Target, a lipoyl-binding domain-containing protein: MVKEVVMPKLSSTMKEGRIVKWLKKEGEKVQAGEPIVEIEAEKVTTKVEAPVSGTLEKILAPEGSTIPPGQPIALIREE

Starting antibody Fv: VH: EVQLVESGGGLVQPGKSLKLSCEASGFTFSDHIMHWVRQAPGRGLESVAYISDSGSSTKYADAVKGRFTVSRDNAKNLLFLQMNILKSEDTAMYYCARNRFGLDYWGQGTMVTVSS VL: DIQMTQSPSSLPASLGDRVTINCQASQDIYGSLNWYQQKPGKAPKLLIYYANNLEDGVPSRFSGSGSGRDSSFTISSLESEDIGSYYCQQSLQQPWTFGPGTKLEIK

Here is the predicted structure of the unmutated complex.
Amino acid sequence: MVKEVVMPKLSSTMKEGRIVKWLKKEGEKVQAGEPIVEIEAEKVTTKVEAPVSGTLEKILAPEGSTIPPGQPIALIREE
Amino acid sequence: EVQLVESGGGLVQPGKSLKLSCEASGFTFSDHIMHWVRQAPGRGLESVAYISDSGSSTKYADAVKGRFTVSRDNAKNLLFLQMNILKSEDTAMYYCARNRFGLDYWGQGTMVTVSS
Amino acid sequence: DIQMTQSPSSLPASLGDRVTINCQASQDIYGSLNWYQQKPGKAPKLLIYYANNLEDGVPSRFSGSGSGRDSSFTISSLESEDIGSYYCQQSLQQPWTFGPGTKLEIK
Repeated sequence: MVKEVVMPKLSSTMKEGRIVKWLKKEGEKVQAGEPIVEIEAEKVTTKVEAPVSGTLEKILAPEGSTIPPGQPIALIREE
Repeated sequence: EVQLVESGGGLVQPGKSLKLSCEASGFTFSDHIMHWVRQAPGRGLESVAYISDSGSSTKYADAVKGRFTVSRDNAKNLLFLQMNILKSEDTAMYYCARNRFGLDYWGQGTMVTVSS
Repeated sequence: DIQMTQSPSSLPASLGDRVTINCQASQDIYGSLNWYQQKPGKAPKLLIYYANNLEDGVPSRFSGSGSGRDSSFTISSLESEDIGSYYCQQSLQQPWTFGPGTKLEIK
């Protein structure tokens, strides 16, 4: 089963997040709760965690992308 | 007010080179991915080049790969497109565009004509 | 590369008409689809980003929708200032690719 990872809405005022750095590569195994990407929103850098364990199948939002909250940024194939 | 102003277009012969510039103002230029997009007369839009906010990553359309180089000077708010080995099919209006969610601001364009 | 198609290529319409333009990608694009308007002699202008988000300052008569490979763009009531060409664009994968365009004309 494929699970979408979305740009989180970190505050009621957040309009966008920027992809700073992917911490995992496509094809890499990840554990639920493991940081997978670093984002910047409202001048604060934070890490987004994998919602499920599995394989990071596809990165949809490359580094430097500006993404609205709720937009998919990666696909995880759940095992 | 966001402004993007392209310059450097003109008439050139095939095989020659031309360097385009785009001057940005009204926003923090170094925070944005930038694009070059072209449009041949009477035709649709075509992506040409992409450059990351720092300038460390670039991507090119297949048609221009190896011939064109995109670069930026964040201290001077300038975006560049070095076009080498120009061909007649490169004749187009060249736009610089700012990336946010899509290409949210475009310059007026600068016309490049490649003709004998 | 992701190929984009667009229909119709030419769209004659009357003022006040509801008009719809369709766009299809060669693969799923996960909502990474933008719409641009280009008036004659002018640079393109972003109208819709990420399938259904209206860019600031764009009139509410414009809207978009889409999922998977398929997207559509609608003008609820055509105004004379809406004449021009409309392009969809996928923004999932470099190189970003545009549809071939739809020329919107007054009958």

The site spans strand residues Arg18, Gly64 to Ile67 and Leu75, and loop residues Lys15, Glu16, Leu60, Ala61, Glu63, Pro68, Gln71 and Pro72. Antibody residues are marked HC (heavy chain) or LC (light chain) and numbered sequentially along each chain. Unmarked residues are the target's.

At the start, HC Arg100 forms a salt bridge with Glu16, HC Phe101 covers Glu16 and Thr66 to Pro68, and HC Ile33 meets Gly64. LC Tyr30 rests on Leu60 and Leu75, its backbone hydrogen-bonded to Gln71. LC Tyr50 lies against Pro68 and Gln71, and LC Leu92 against Leu60.

Every structure and outcome here is computed, with nothing measured in a lab.

Problem: Does a candidate with HC p.Phe101Asn, LC p.Ser32Phe and LC p.Trp96Tyr retain, exceed or fall short of the starting design's binding?

Solution: It is predicted to exceed it, and becomes the working design. HC Asn101 gives up Ile67 and Pro68 but hydrogen-bonds to Glu16. Where serine only grazed Gln71, LC Phe32 reaches Leu60 and Ala61, a nonpolar patch that suits its ring. LC Tyr50 gains Ile67 and a hydrogen bond to the Thr66 backbone. LC 96 stays off the target. No one replacement can take the credit.

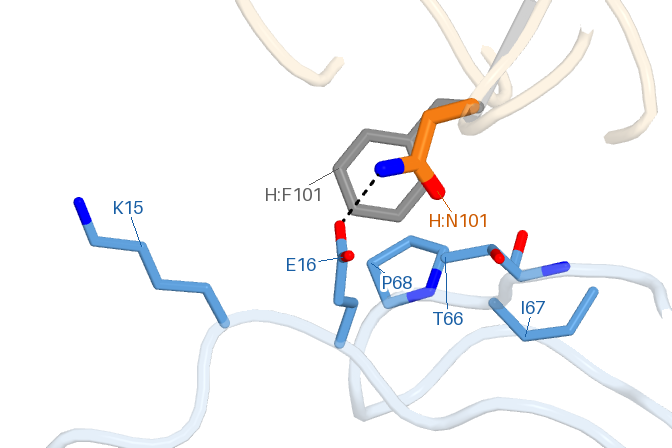
HC p.Phe101Asn beside Glu16 and Thr66 to Pro68, with the old side chain gray, the new one orange and target residues blue. Only one of the repeated predictions is pictured each time, with dashes for its possible hydrogen bonds; some don't hold up in repeat predictions, and the text doesn't count them.

Problem: Will HC p.Asn99Glu let the antibody engage the target more strongly?

Solution: No, far less strongly, the prediction says. This CDR-H3 asparagine has no lasting target contact, and the glutamate only brushes Lys58 in a changed pose. The new charge may unsettle the loop in this background, but the contacts don't explain the loss.

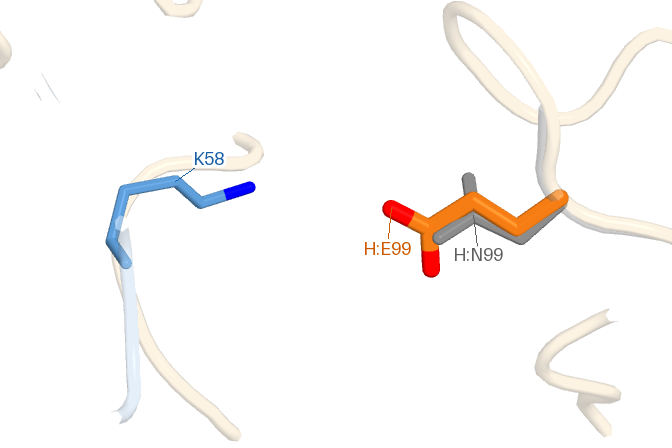
HC p.Asn99Glu near Lys58, with the designs superimposed.

Problem: What would you expect from HC p.Arg100Lys, HC p.Asn101Arg and LC p.Phe32Asn?

Solution: Expect weaker binding, probably. The pose shifts, and both HC positions lose their links to Glu16, ending up near Glu4. LC Asn32 touches Leu60 and hydrogen-bonds to its backbone, but loses Ala61. Keeping positive charge in CDR-H3 does not preserve the salt bridge here.

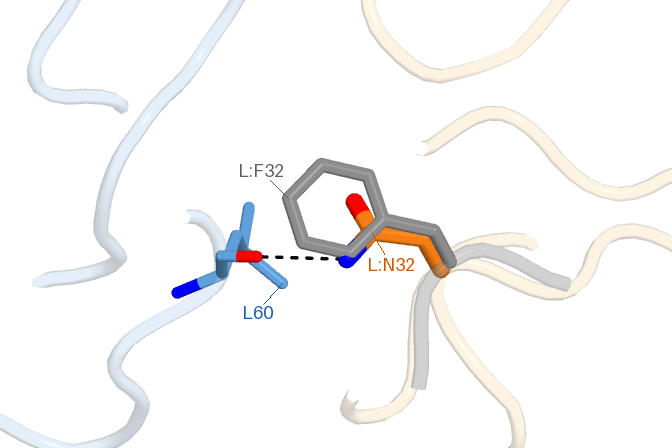
LC p.Phe32Asn beside Leu60, with the designs superimposed.

Problem: What's the likely effect of LC p.Gly31Met, p.Phe32Ser and p.Tyr50Asn?

Solution: Likely a large loss in binding, with no reliable pose to inspect. LC Gly31 only skims Gln71, but the two rings cover Leu60, Ala61, Ile67, Pro68 and Gln71. Small polar side chains would probably leave much of that surface bare.

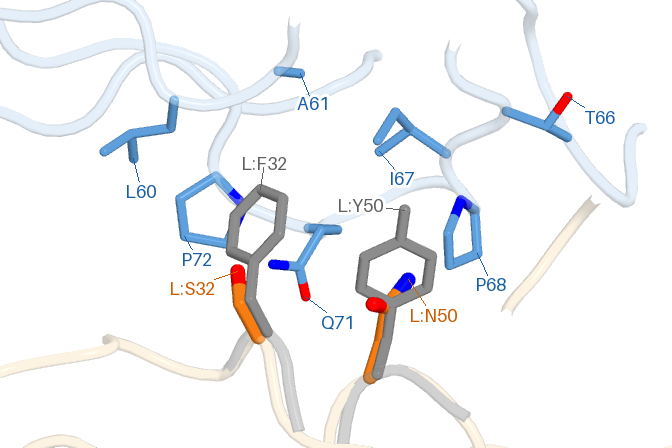
LC p.Tyr50Asn and p.Phe32Ser laid onto the earlier pose, near Leu60, Ala61, Pro68 and Gln71.

Problem: How does binding compare after HC p.Asp53Leu, p.Asn99Glu and p.Asn101Leu?

Solution: The candidate is predicted to exceed the working design, and all three replacements carry forward. HC Leu101 trades the Glu16 hydrogen bond for packing across Glu16, Thr66, Ile67 and Pro68, plausibly a better match for this partly nonpolar stretch. HC Arg100 now also leans on Glu16, and LC Tyr49 on Pro68. HC Leu53 just grazes Arg18 and Gly64. HC Glu99, costly alone, is tolerated in this company and makes no lasting contact.

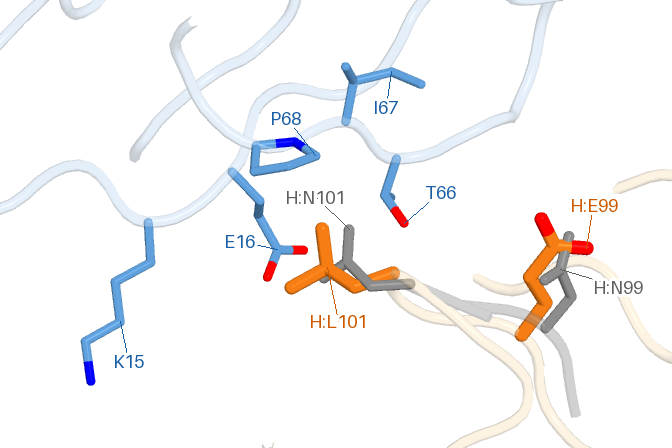
HC p.Asn101Leu and p.Asn99Glu, with Glu16 and Thr66 to Pro68.

Problem: Will HC p.Ser52Leu, HC p.Leu101His and LC p.Phe32Leu tighten the grip?

Solution: No, predicted binding is much weaker, and no dependable pose emerges. HC Ser52 is off the interface, so suspicion falls on the more polar histidine over Ile67 and Pro68, or the smaller leucine over Leu60 and Ala61. Their effects cannot be separated.

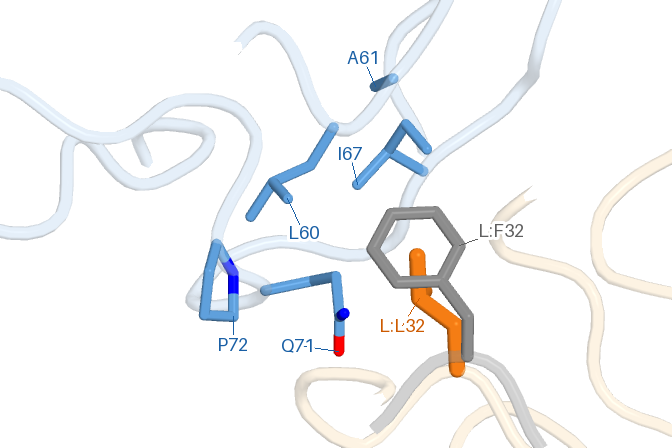
LC p.Phe32Leu laid onto the earlier pose, near Leu60 and Ala61.

Problem: What would you expect if HC p.His32Tyr were applied?

Solution: Expect stronger binding, probably, so the replacement stays. Neither residue holds a contact with the target. Tyrosine might steady CDR-H1, though the contacts offer no explanation.

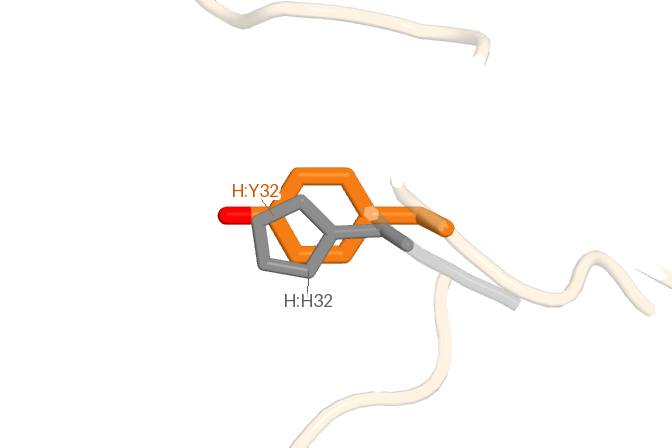
HC p.His32Tyr, with no target residue close enough to draw.

Problem: What's the likely effect of LC p.Phe32Ala?

Solution: Likely a steep drop in binding. The ring now touches Leu60, Ala61 and Gln71, and alanine holds none of them. LC Tyr50 also loses Ile67 and its Thr66 hydrogen bond. Both arrived with LC Phe32, suggesting that the ring helps seat the tyrosine.

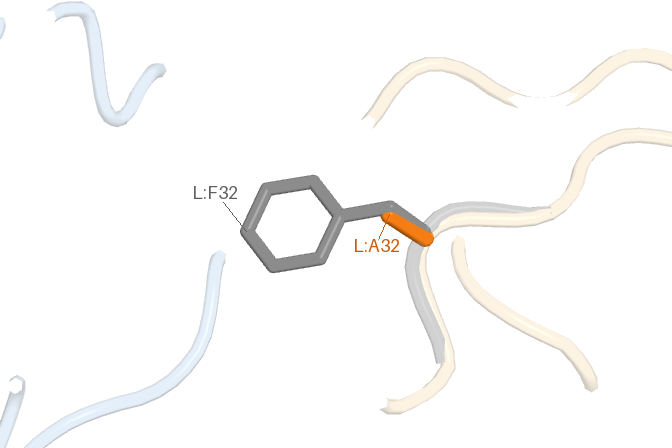
LC p.Phe32Ala in superimposed designs, with no target residue close enough to draw.

Problem: Does LC p.Tyr49Leu retain, exceed or fall short of the working design's binding?

Solution: It falls far short in the prediction. This framework tyrosine only brushes Pro68, yet with leucine that touch disappears and HC Leu101 loses Ile67. The tyrosine may brace CDR-H3, which would make it more important than its own contact suggests.

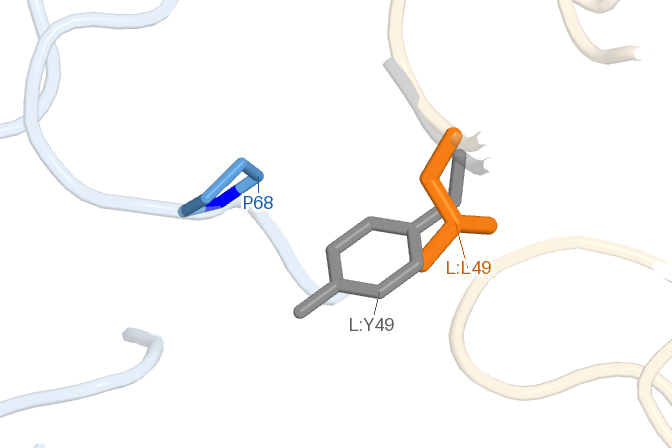
LC p.Tyr49Leu beside Pro68.

Problem: Will HC p.Leu101Tyr, LC p.Phe32Ile and LC p.Tyr50Ser make the antibody bind more strongly?

Solution: No, much less strongly in the model, which finds no convincing pose. Three packing residues change at once. Serine is probably too short to replace LC Tyr50 on Ile67, Pro68 and Gln71, and isoleucine lacks the flat face LC Phe32 offers Leu60. HC Tyr101 cannot be judged separately.

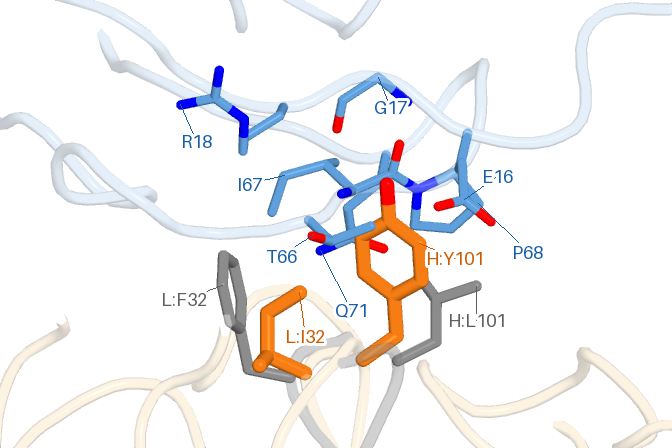
HC p.Leu101Tyr and LC p.Phe32Ile laid onto the earlier pose, near Glu16, Thr66 to Pro68 and Gln71.

Problem: What would you expect from HC p.Arg100Ile, HC p.Leu101Phe and LC p.Tyr49Phe?

Solution: Expect much weaker binding, probably. HC Ile100 keeps Thr66 but, being uncharged, cannot pair with Glu16. LC Phe49 slips off Pro68, while HC Phe101 keeps the leucine's partners and adds Pro68. The lost salt bridge is a plausible cause, though it is not isolated.

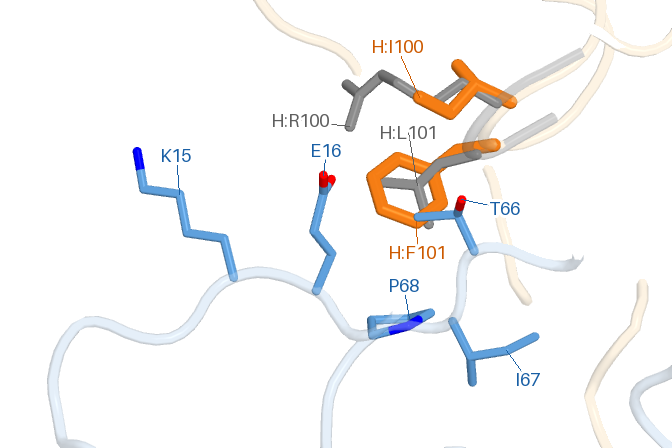
HC p.Leu101Phe and p.Arg100Ile beside Glu16 and Thr66 to Pro68.

Problem: What's the likely effect of LC p.Tyr30Asp?

Solution: Likely a large loss in binding. The pose changes, and the packing on Leu60 and Leu75 vanishes along with the backbone hydrogen bond to Gln71. A short, charged side chain seems a poor partner for two leucines.

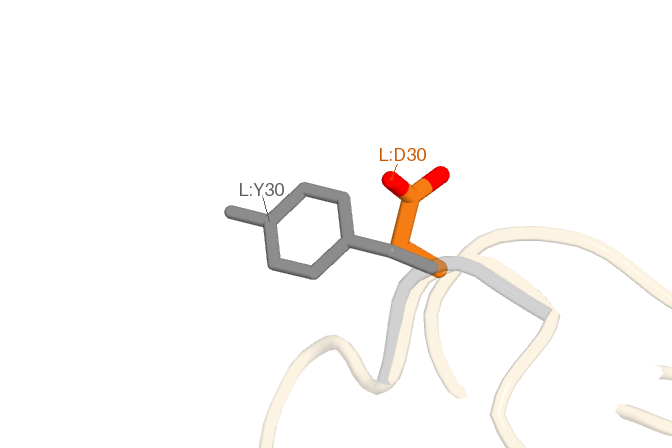
LC p.Tyr30Asp in superimposed designs, with no target residue close enough to draw.

Problem: How does LC p.Asn53Met compare with the working design?

Solution: Its predicted binding falls short. Methionine settles against Pro68, which this CDR-L2 asparagine only skims, so the contacts don't account for the decline. Extra packing does not guarantee a gain.

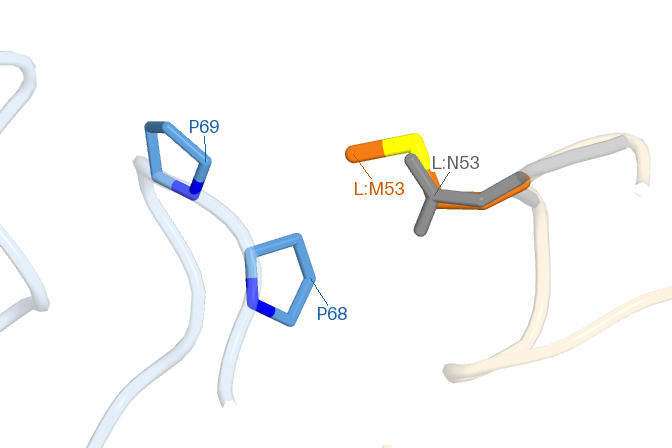
LC p.Asn53Met beside Pro68 and Pro69.

Problem: Will HC p.Ile33Val, HC p.Leu101Ala and LC p.Tyr30His strengthen the interaction?

Solution: No, it is predicted to be far weaker. LC His30 keeps the tyrosine's contacts and adds Pro72 and a hydrogen bond to Glu4. LC Tyr49 gains a hydrogen bond to Glu16, and LC Asn53 meets Pro68. But HC Ala101 loses Glu16 and Ile67, only grazing Thr66, and HC Val33 leaves Gly64. The lost HC bulk probably outweighs the additions.

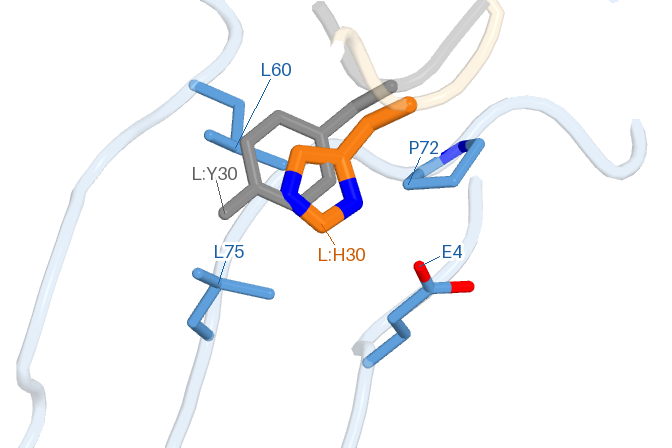
LC p.Tyr30His among Glu4, Leu60, Pro72 and Leu75.

Problem: What would you expect from HC p.Leu53Asp, HC p.Asp104Gly and LC p.Phe32Ala?

Solution: Expect weaker binding, most likely. LC Ala32 again gives up Leu60 and Ala61, retaining just a faint touch on Gln71. Neither HC position holds a target contact before or after, so why the loss is milder than with alanine alone is unclear.

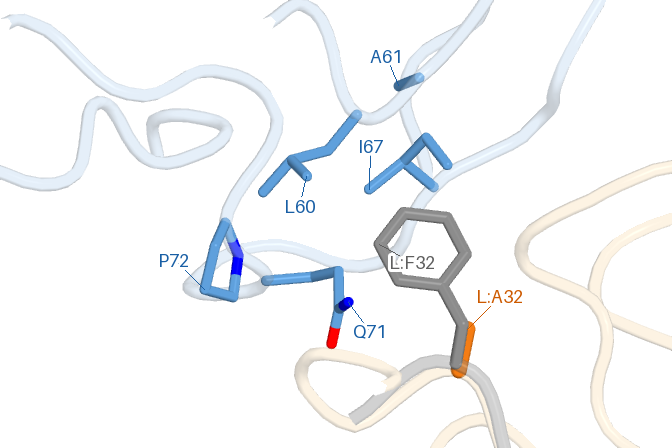
LC p.Phe32Ala near Leu60, Ala61 and Gln71.

Problem: What's the likely effect of LC p.Gly31Glu, p.Phe32Gly and p.Tyr49Val?

Solution: Likely a large loss in binding, and the pose is too uncertain to read. The candidate adds a charge near Gln71 and removes the rings by Leu60 and Pro68. Shrinking either ring alone is already costly, which fits this result.

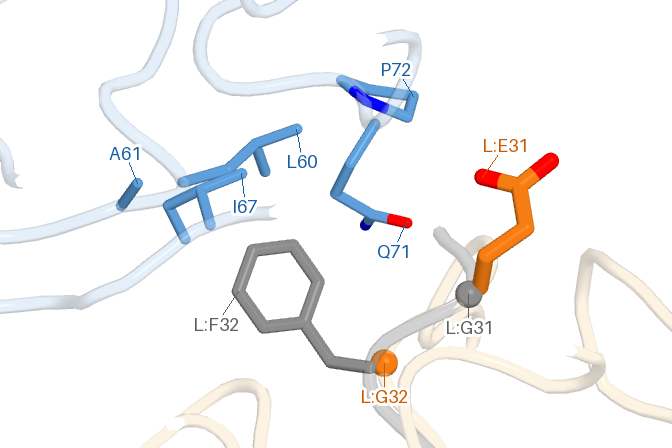
LC p.Phe32Gly and p.Gly31Glu laid onto the earlier pose, near Leu60, Ala61 and Gln71.

Problem: Does LC p.Tyr96Trp retain, exceed or fall short of the working design's binding?

Solution: It is predicted to exceed it, and the restored tryptophan stays. This CDR-L3 position has no lasting target contact either way, but HC Ile33 now rests on Gly64 and the HC Leu101 backbone hydrogen-bonds to Thr66. The larger ring may help position the HC loops.

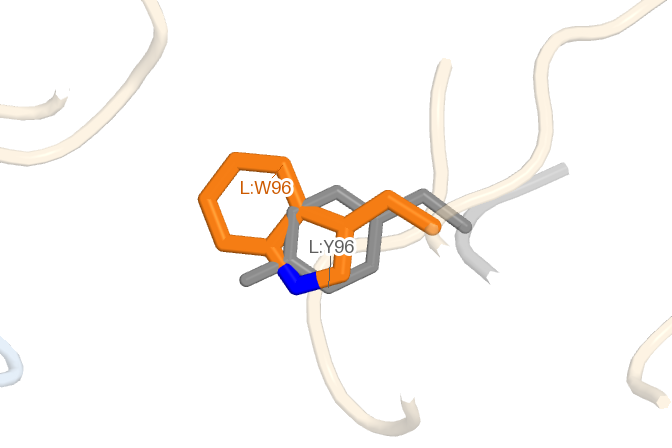
LC p.Tyr96Trp, with no target residue close enough to draw.

That candidate is the best overall, with a confidently modelled interface and far better predicted binding than the start. It carries HC p.His32Tyr, p.Asp53Leu, p.Asn99Glu and p.Phe101Leu, plus LC p.Ser32Phe.

Final design: VH: EVQLVESGGGLVQPGKSLKLSCEASGFTFSDYIMHWVRQAPGRGLESVAYISLSGSSTKYADAVKGRFTVSRDNAKNLLFLQMNILKSEDTAMYYCARERLGLDYWGQGTMVTVSS VL: DIQMTQSPSSLPASLGDRVTINCQASQDIYGFLNWYQQKPGKAPKLLIYYANNLEDGVPSRFSGSGSGRDSSFTISSLESEDIGSYYCQQSLQQPWTFGPGTKLEIK

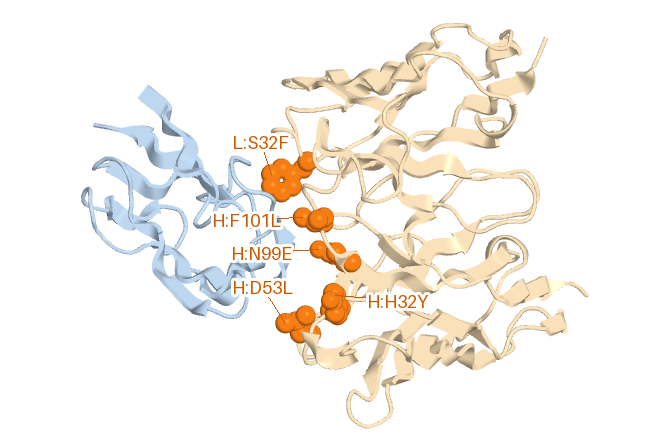
The final complex, with the target pale blue, the antibody pale orange and side chains that differ from the start as orange spheres.

For this target, the predictions favor broad, mostly aromatic cover of its nonpolar patches: LC Tyr30 on Leu60 and Leu75, LC Phe32 on Leu60 and Ala61, and LC Tyr49 by Pro68. Single replacements support all three. Evidence from combined changes also favors LC Tyr50 over Ile67 and Pro68, a sizeable hydrophobic residue such as leucine at HC 101 along Thr66 and Ile67, and HC Arg100 paired with Glu16. LC Leu92 on Leu60 and a salt bridge from LC Asp56 to Lys15 appear in the final model but are untested.

Away from direct contact, the predictions prefer HC Tyr32 and LC Trp96, while HC Glu99 depends on its background. They disfavor shrinking the interface rings, placing aspartate against the leucines, giving up the Glu16 salt bridge and adding methionine at LC 53.